Antibody Fv variants against C-factor from Trametes

Target sequence: MASKKTIVHVSSTGGSLGSIERVGARLVSYGMSKTALNMLARKQQAERPDFTILTVCPGWVKTGLGGDAAPLEPSESVAGLMKIITSATESDKGKYVRYNGEIIPW

Starting Fv, with heavy chain (HC) and light chain (LC) each numbered sequentially: VH: EVKLEESGGGLVQPGGSMKLSCAASGFTFSDYDMDWVRQSPEKGLEWVAEIDPKEFGYATNYAESVKGRFTISRDDSRSVVYLQMNNLKPEDTGIYYCTGDDFEYWGQGTTLTVSS VL: DIVLTQSPASLAVSLGQRATISCRASESLENYIFARLNWFQQKAGQPPKFLIYAASNLMSGVPARFSGSGSGTDFSLIIHPVEEDDTAVYFCQQHTLTSSTFGGGTKLEIK

All structures and binding outcomes here are computed predictions, with no affinity measurements behind them.

Candidate 1. LC Y32H + LC L97S ranked far worse than the starting design, the initial reference. LC Tyr32, in CDR-L1, had rested against target loop residues Gly101 and Glu102, while LC Leu97, in CDR-L3, bridged from helical Lys83 and Ile84 to Asn100 and Gly101. The candidate yielded no reliable pose. Both replacements were smaller and more polar, so lost nonpolar contact was a plausible cause.

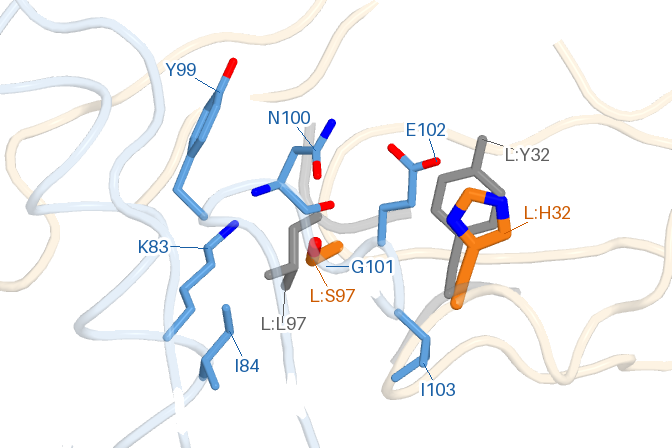
LC Y32H + LC L97S near target Lys83, Ile84 and Tyr99 to Ile103, with old side chains gray, new ones orange and target residues blue. Each close-up shows one of several predicted models, with close polar atoms joined by dashes; the discussion ignores those that don't recur across predictions.

Candidate 2. LC N31I + LC L97Q underperformed the reference in silico by a wide margin. LC Asn31, in CDR-L1, had formed a main-chain hydrogen bond with target Ile103. No dependable complex emerged. Branched isoleucine may have disturbed that backbone pairing, or glutamine's polar amide may have been ill suited to the surface around target Ile84.

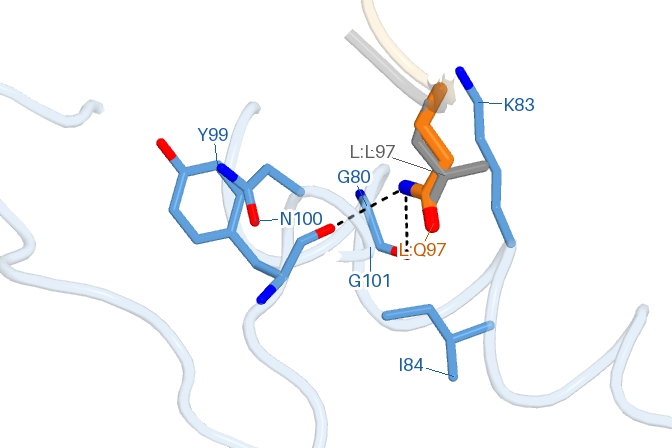
LC L97Q with target Gly80, Lys83, Ile84, Asn100 and Gly101.

Candidate 3. LC Y32W + LC L97M outperformed the reference in silico. LC Trp32 kept the tyrosine's contacts with target Gly101 and Glu102 and extended to Asn100. LC Met97 retained target Lys83, Ile84 and Asn100, trading Gly101 for Gly80. Glycines leave backbone exposed, and a broad indole and a flexible thioether probably covered these surfaces well, although their contributions were not separated. The gain came despite the loss of a salt bridge from HC Glu50 to target Lys83. Both mutations entered the reference.

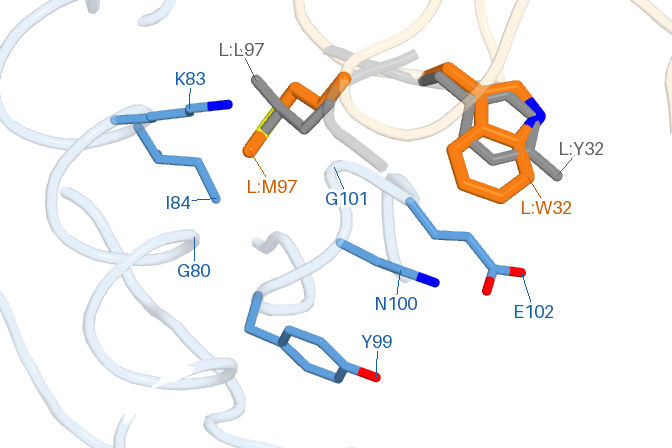
LC Y32W + LC L97M with target Gly80, Lys83, Ile84 and Asn100 to Glu102.

Candidate 4. With LC W32Y + LC M97F, the design ranked far worse. No credible pose was found to replace the contacts of LC Trp32 with the target loop and LC Met97 with the helix. Tyrosine at LC 32 had supported a pose in the starting design, which cast suspicion on LC Phe97: a rigid ring may not have followed methionine's path between target Gly80 and Ile84.

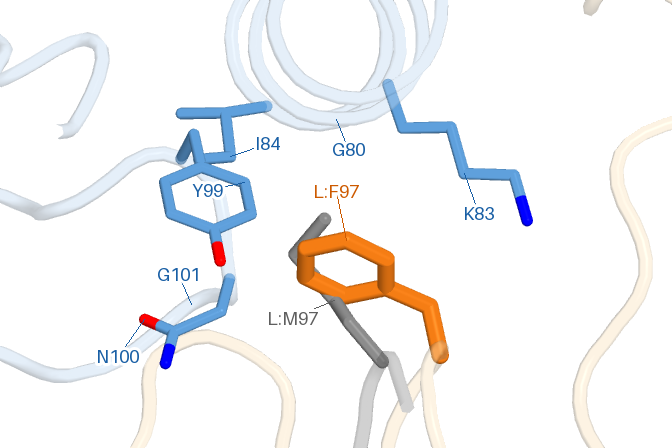
LC M97F with target Gly80, Lys83, Ile84 and Asn100.

Candidate 5. LC N31Q + LC F34R ranked worse than the reference. LC Gln31 preserved the main-chain bond to target Ile103. In CDR-L1, LC Phe34 had lain against target Ile84, Ser87, Ala88 and Asp92. Arginine still touched Ile84 and Ser87, hydrogen-bonded to the backbone of Lys83 and Ile84, and formed a salt bridge with Asp92. However, it left Ala88, and LC Ile33 lost target Ile84. The polar gains apparently failed to repay the lost packing and the cost of desolvating a charge.

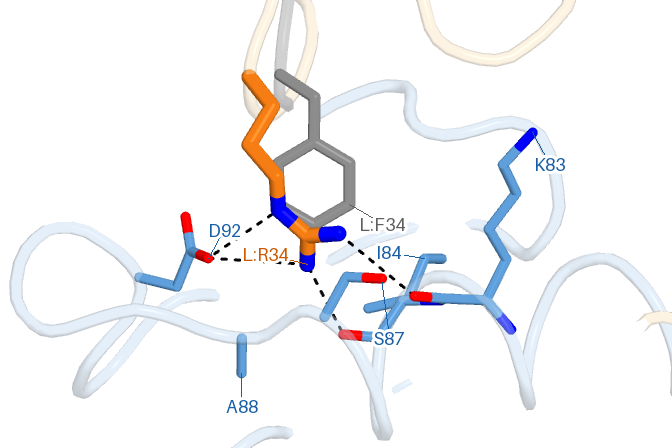
LC F34R with target Lys83, Ile84, Ser87, Ala88 and Asp92.

Candidate 6. HC D52S + LC T98I ranked about level with the reference and was not retained. In CDR-H2, HC Ser52 only grazed target Lys83, with which the aspartate had formed a salt bridge. HC Asp33 took up that pairing, possibly compensating, while LC Met97 lost contact with the lysine. In CDR-L3, LC Ile98 met target Asn100 as threonine had, so its added hydrophobicity found no new partner.

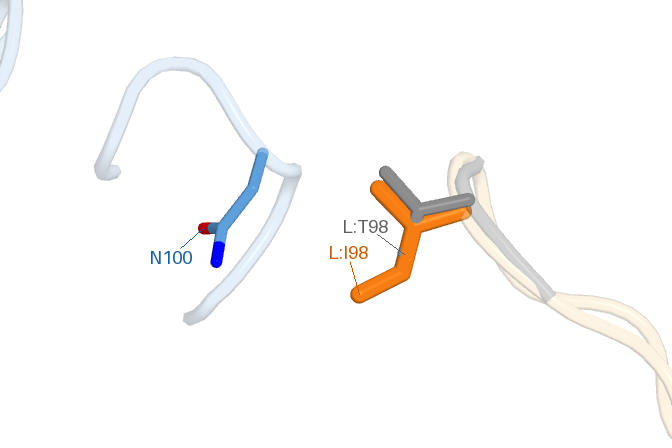
LC T98I beside target Asn100.

Candidate 7. HC A59F + LC F34Y underperformed heavily in silico. HC Ala59, in CDR-H2, had made only glancing contact with target Ala79, and LC Phe34 had covered the patch around target Ile84 and Ala88. The modelled placement became too uncertain to interpret. The new HC ring might have crowded the helix, or the added LC hydroxyl might have displaced its ring from the patch.

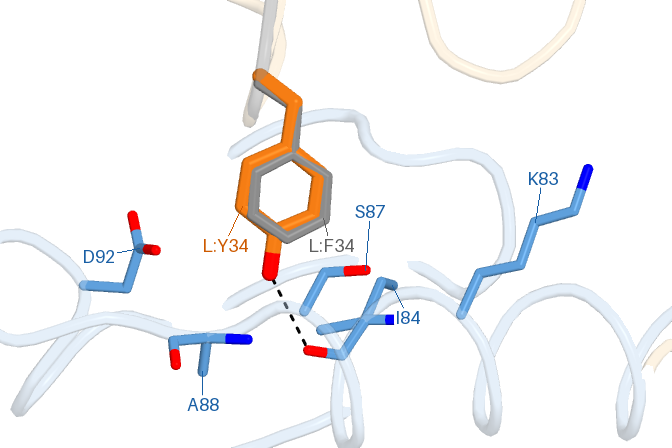
LC F34Y with target Ile84, Ser87, Ala88 and Asp92.

Candidate 8. LC I33T + LC T98I ranked far worse, and gave no trustworthy pose. LC Ile33, in CDR-L1, had nestled among target Ile84, Asp92, Lys95, Val97 and Gly101, with a main-chain hydrogen bond to Gly101. Because LC T98I had been tolerated in candidate 6, LC Thr33 was the likelier culprit. It kept the branching of isoleucine but placed a shorter, polar side chain beside aliphatic partners.

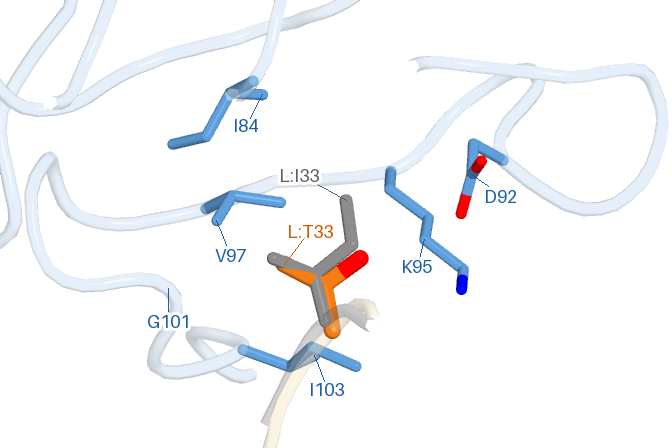
LC I33T among target Ile84, Asp92, Lys95, Val97 and Gly101.

Candidate 9. HC E55K + HC F56Y, both in CDR-H2, ranked better than the reference. HC Tyr56 maintained the phenylalanine's packing against target Met82 and Lys83 and added a hydrogen bond to Thr86. HC 55 made no persistent target contact as either glutamate or lysine. The new hydroxyl offered the most direct explanation, since it gained a partner without sacrificing ring contacts, but an electrostatic effect of the charge reversal could not be excluded. Both mutations were carried forward.

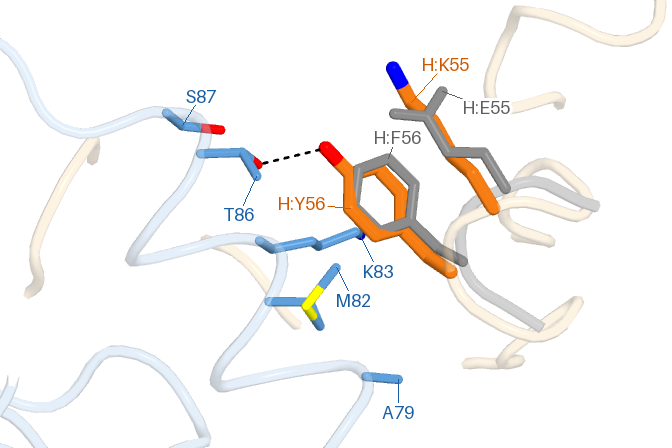
HC E55K + HC F56Y with target Ala79, Met82, Lys83, Thr86 and Ser87.

Candidate 10. For LC I33L + LC F34Y, the ranking was far worse. LC Leu33 kept the main-chain bond to target Gly101 and contacts with Ile84, Val97, Gly101 and Ile103, but lost Asp92 and Lys95. LC Tyr34 hydrogen-bonded to target Asp92 and stayed against Ser87 while leaving Ile84 and Ala88. Unlike the hydroxyl at HC 56, this one gained its partner as nonpolar contacts disappeared, which may have contributed to the decline.

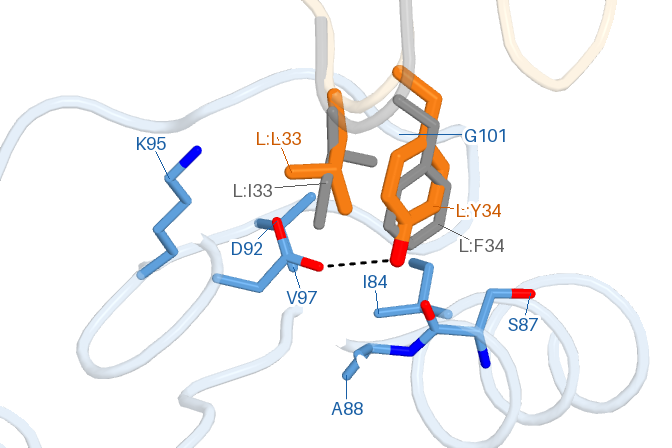
LC I33L + LC F34Y with target Ile84, Ser87, Ala88, Asp92, Lys95 and Val97.

Candidate 11. LC E30D + LC F34I underperformed the reference in silico. At LC 30, in CDR-L1, either acid merely brushed target Ile103. LC Ile34 reached only Ser87, whereas phenylalanine had also covered Ile84 and Ala88, and LC Thr98 lost target Asn100. Hydrophobicity alone therefore seemed insufficient at LC 34, where the reach and flat face of the ring probably mattered too.

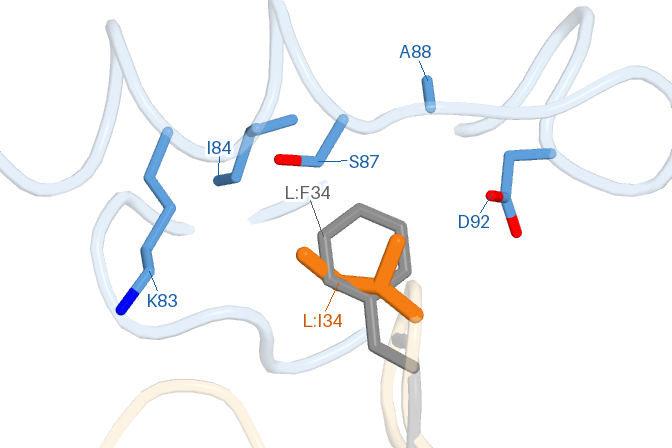
LC F34I with target Ile84, Ser87, Ala88 and Asp92.

Candidate 12. LC I33A + LC T98N ranked far worse than the reference. No convincing arrangement of the complex was predicted. Alanine removed most of the side chain that had filled the space between target Ile84, Val97 and Ile103, which would be expected to leave a cavity. Asparagine in place of LC Thr98, which had touched target Asn100, may have added to the loss.

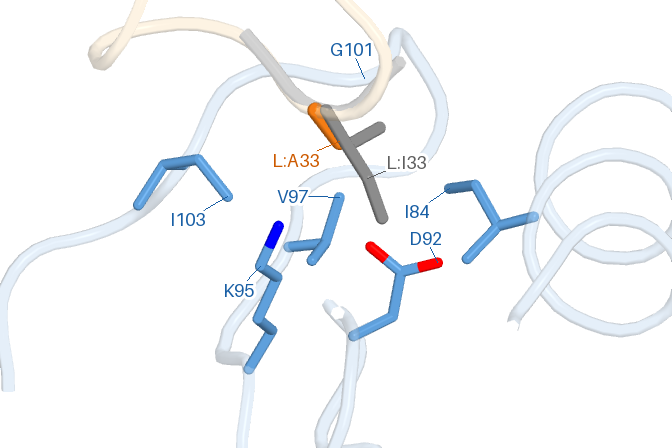
LC I33A among target Ile84, Val97, Gly101 and Ile103.

Candidate 13. A large drop in silico followed HC Y56D + LC I33F, again without a reliable pose. Aspartate removed the ring that had lain on target Met82 and Lys83, along with the hydroxyl bonded to Thr86. Phenylalanine at LC 33 remained nonpolar but may have been too bulky for the recess by target Ile84 and Val97. Either mutation could have accounted for the result.

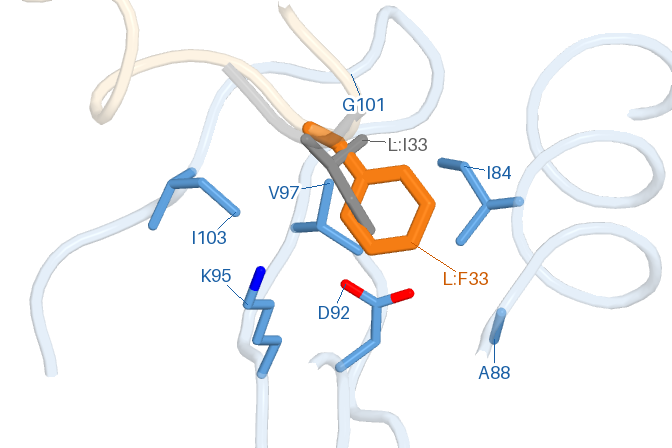
LC I33F among target Ile84, Ala88, Asp92, Val97 and Ile103.

Candidate 14. LC F34K + LC M97W ranked far worse. LC Lys34 formed a salt bridge with target Asp92 and both touched Ser87 and hydrogen-bonded to its backbone, but abandoned Ile84 and Ala88. LC Trp97 kept target Lys83 and Ile84 and gained Gly101, at the expense of Gly80 and Asn100. Elsewhere, HC Tyr56 lost its bond to target Thr86, and LC Ile33 lost Ile84 and Lys95. This pattern suggested a shifted interface that the new ion pair could not offset.

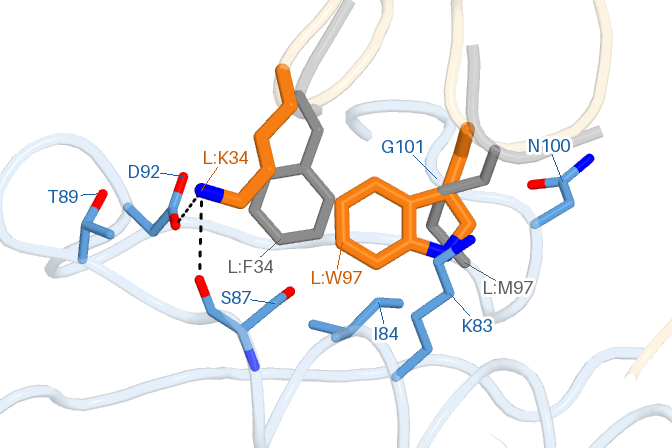
LC F34K + LC M97W with target Lys83, Ile84, Ser87, Asp92, Asn100 and Gly101.

Candidate 15. LC W32S + LC I33Y underperformed severely in silico and could not be placed on the target with confidence. Serine removed the indole that had covered target Asn100 to Glu102, while tyrosine introduced a large, polar-tipped ring at the aliphatic site of LC Ile33. Lost surface at one position and crowding at the next were both plausible.

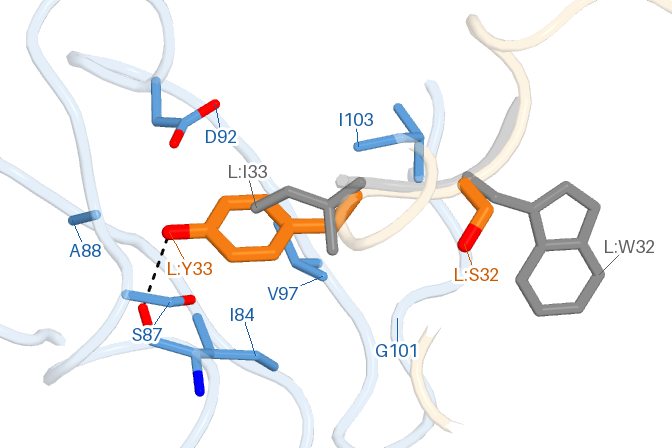
LC W32S + LC I33Y with target Ile84, Asp92, Val97, Gly101 and Ile103.

Candidate 16. LC I33L + LC M97L ranked far worse than the reference. LC Leu33 again kept the main-chain bond but lost target Asp92 and Lys95. LC Leu97 held target Lys83, Ile84 and Asn100 without reaching Gly80, and LC Trp32 lost target Gly101. These modest changes did not fully explain so large a fall, but the result suggested that side-chain shape mattered even when hydrophobicity was conserved.

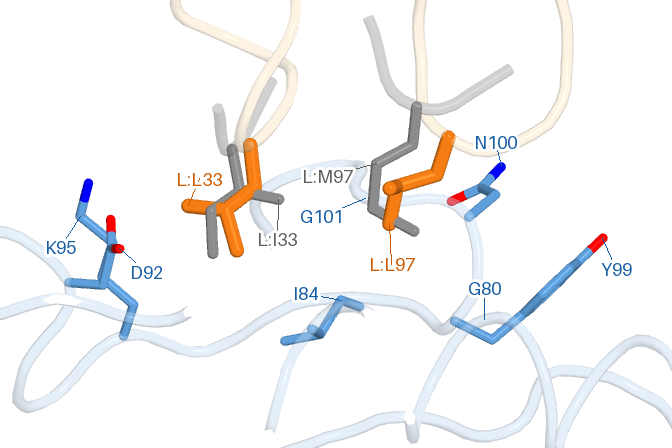
LC I33L + LC M97L with target Gly80, Ile84, Asp92, Lys95, Asn100 and Gly101.

Candidate 17. HC G57L + HC A59L outperformed the reference in silico. In CDR-H2, HC Gly57 had made no lasting contact and HC Ala59 had only skimmed target Ala79. HC Leu57 now lay against target Ser75 and Ala79, and HC Leu59 against Glu76 and Ala79. The small alanine presumably left room for both leucines to approach the helix and bury additional surface. The pair, whose effects were not separated, joined the reference.

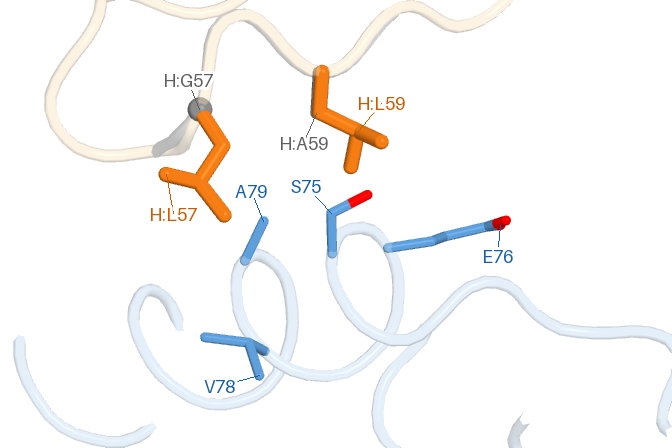
HC G57L + HC A59L with target Ser75, Glu76, Val78 and Ala79.

Candidate 18. HC D52Y + LC M97V ranked far worse. HC Tyr52 exchanged the salt bridge to target Lys83 for packing against Ala79 and Lys83, and HC Asp33 again paired with the lysine. The shorter LC Val97 touched target Gly80, Asn100 and Gly101 but no longer Lys83 or Ile84, while HC Leu57 lost target Ser75 and Ala79. Since removing HC Asp52 had been tolerated in candidate 6, the lost packing was a likelier cause than the lost charge.

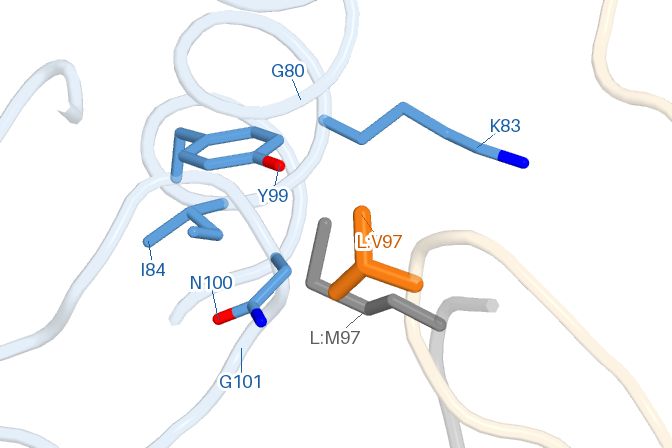
LC M97V with target Gly80, Lys83, Ile84, Asn100 and Gly101.

Candidate 17 was the best design overall, carrying HC E55K + HC F56Y + HC G57L + HC A59L + LC Y32W + LC L97M. It ranked far better than the starting design, and its interface was predicted with moderate confidence.

Final sequence: VH: EVKLEESGGGLVQPGGSMKLSCAASGFTFSDYDMDWVRQSPEKGLEWVAEIDPKKYLYLTNYAESVKGRFTISRDDSRSVVYLQMNNLKPEDTGIYYCTGDDFEYWGQGTTLTVSS VL: DIVLTQSPASLAVSLGQRATISCRASESLENWIFARLNWFQQKAGQPPKFLIYAASNLMSGVPARFSGSGSGTDFSLIIHPVEEDDTAVYFCQQHTMTSSTFGGGTKLEIK

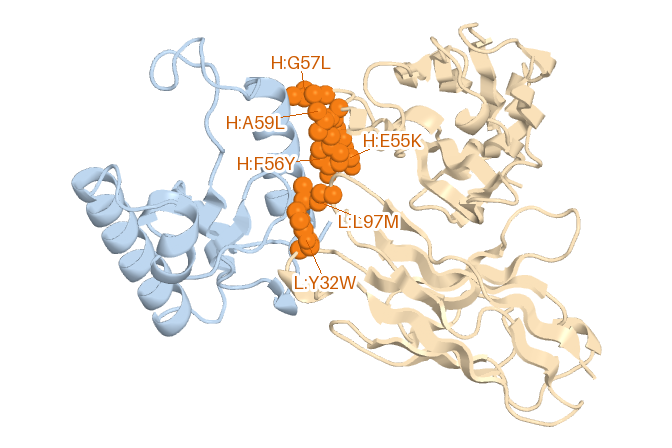
The final complex, with the target pale blue, the binder pale orange and side chains differing from the start as orange spheres.

On this target, the predictions favored close nonpolar packing along the helix from Ser75 to Ser87 and against the loop from Asn100 to Ile103. Around target Ile84, they favored branched isoleucine at LC 33, an unsubstituted phenyl ring at LC 34 and flexible methionine at LC 97. Along the loop, they favored a broad aromatic at LC 32, with main-chain hydrogen bonds from LC 31 to target Ile103 and from LC 33 to target Gly101. In the heavy chain, the preferred design placed tyrosine at HC 56, spanning target Met82 and Lys83 and bonding to Thr86, and leucines at HC 57 and HC 59 around target Ala79. Target Lys83 was paired with HC Asp52, although HC Asp33 appeared able to substitute.

The predictions argued against reshaping LC Ile33, trading the packing of LC Phe34 for polar bonds to target Asp92, or putting polar, short or aromatic side chains at LC 97. Because mutations were made in pairs, these preferences remained inferences. Overall, the predictions favored extending contact at the edge of the interface while preserving the fit around target Ile84.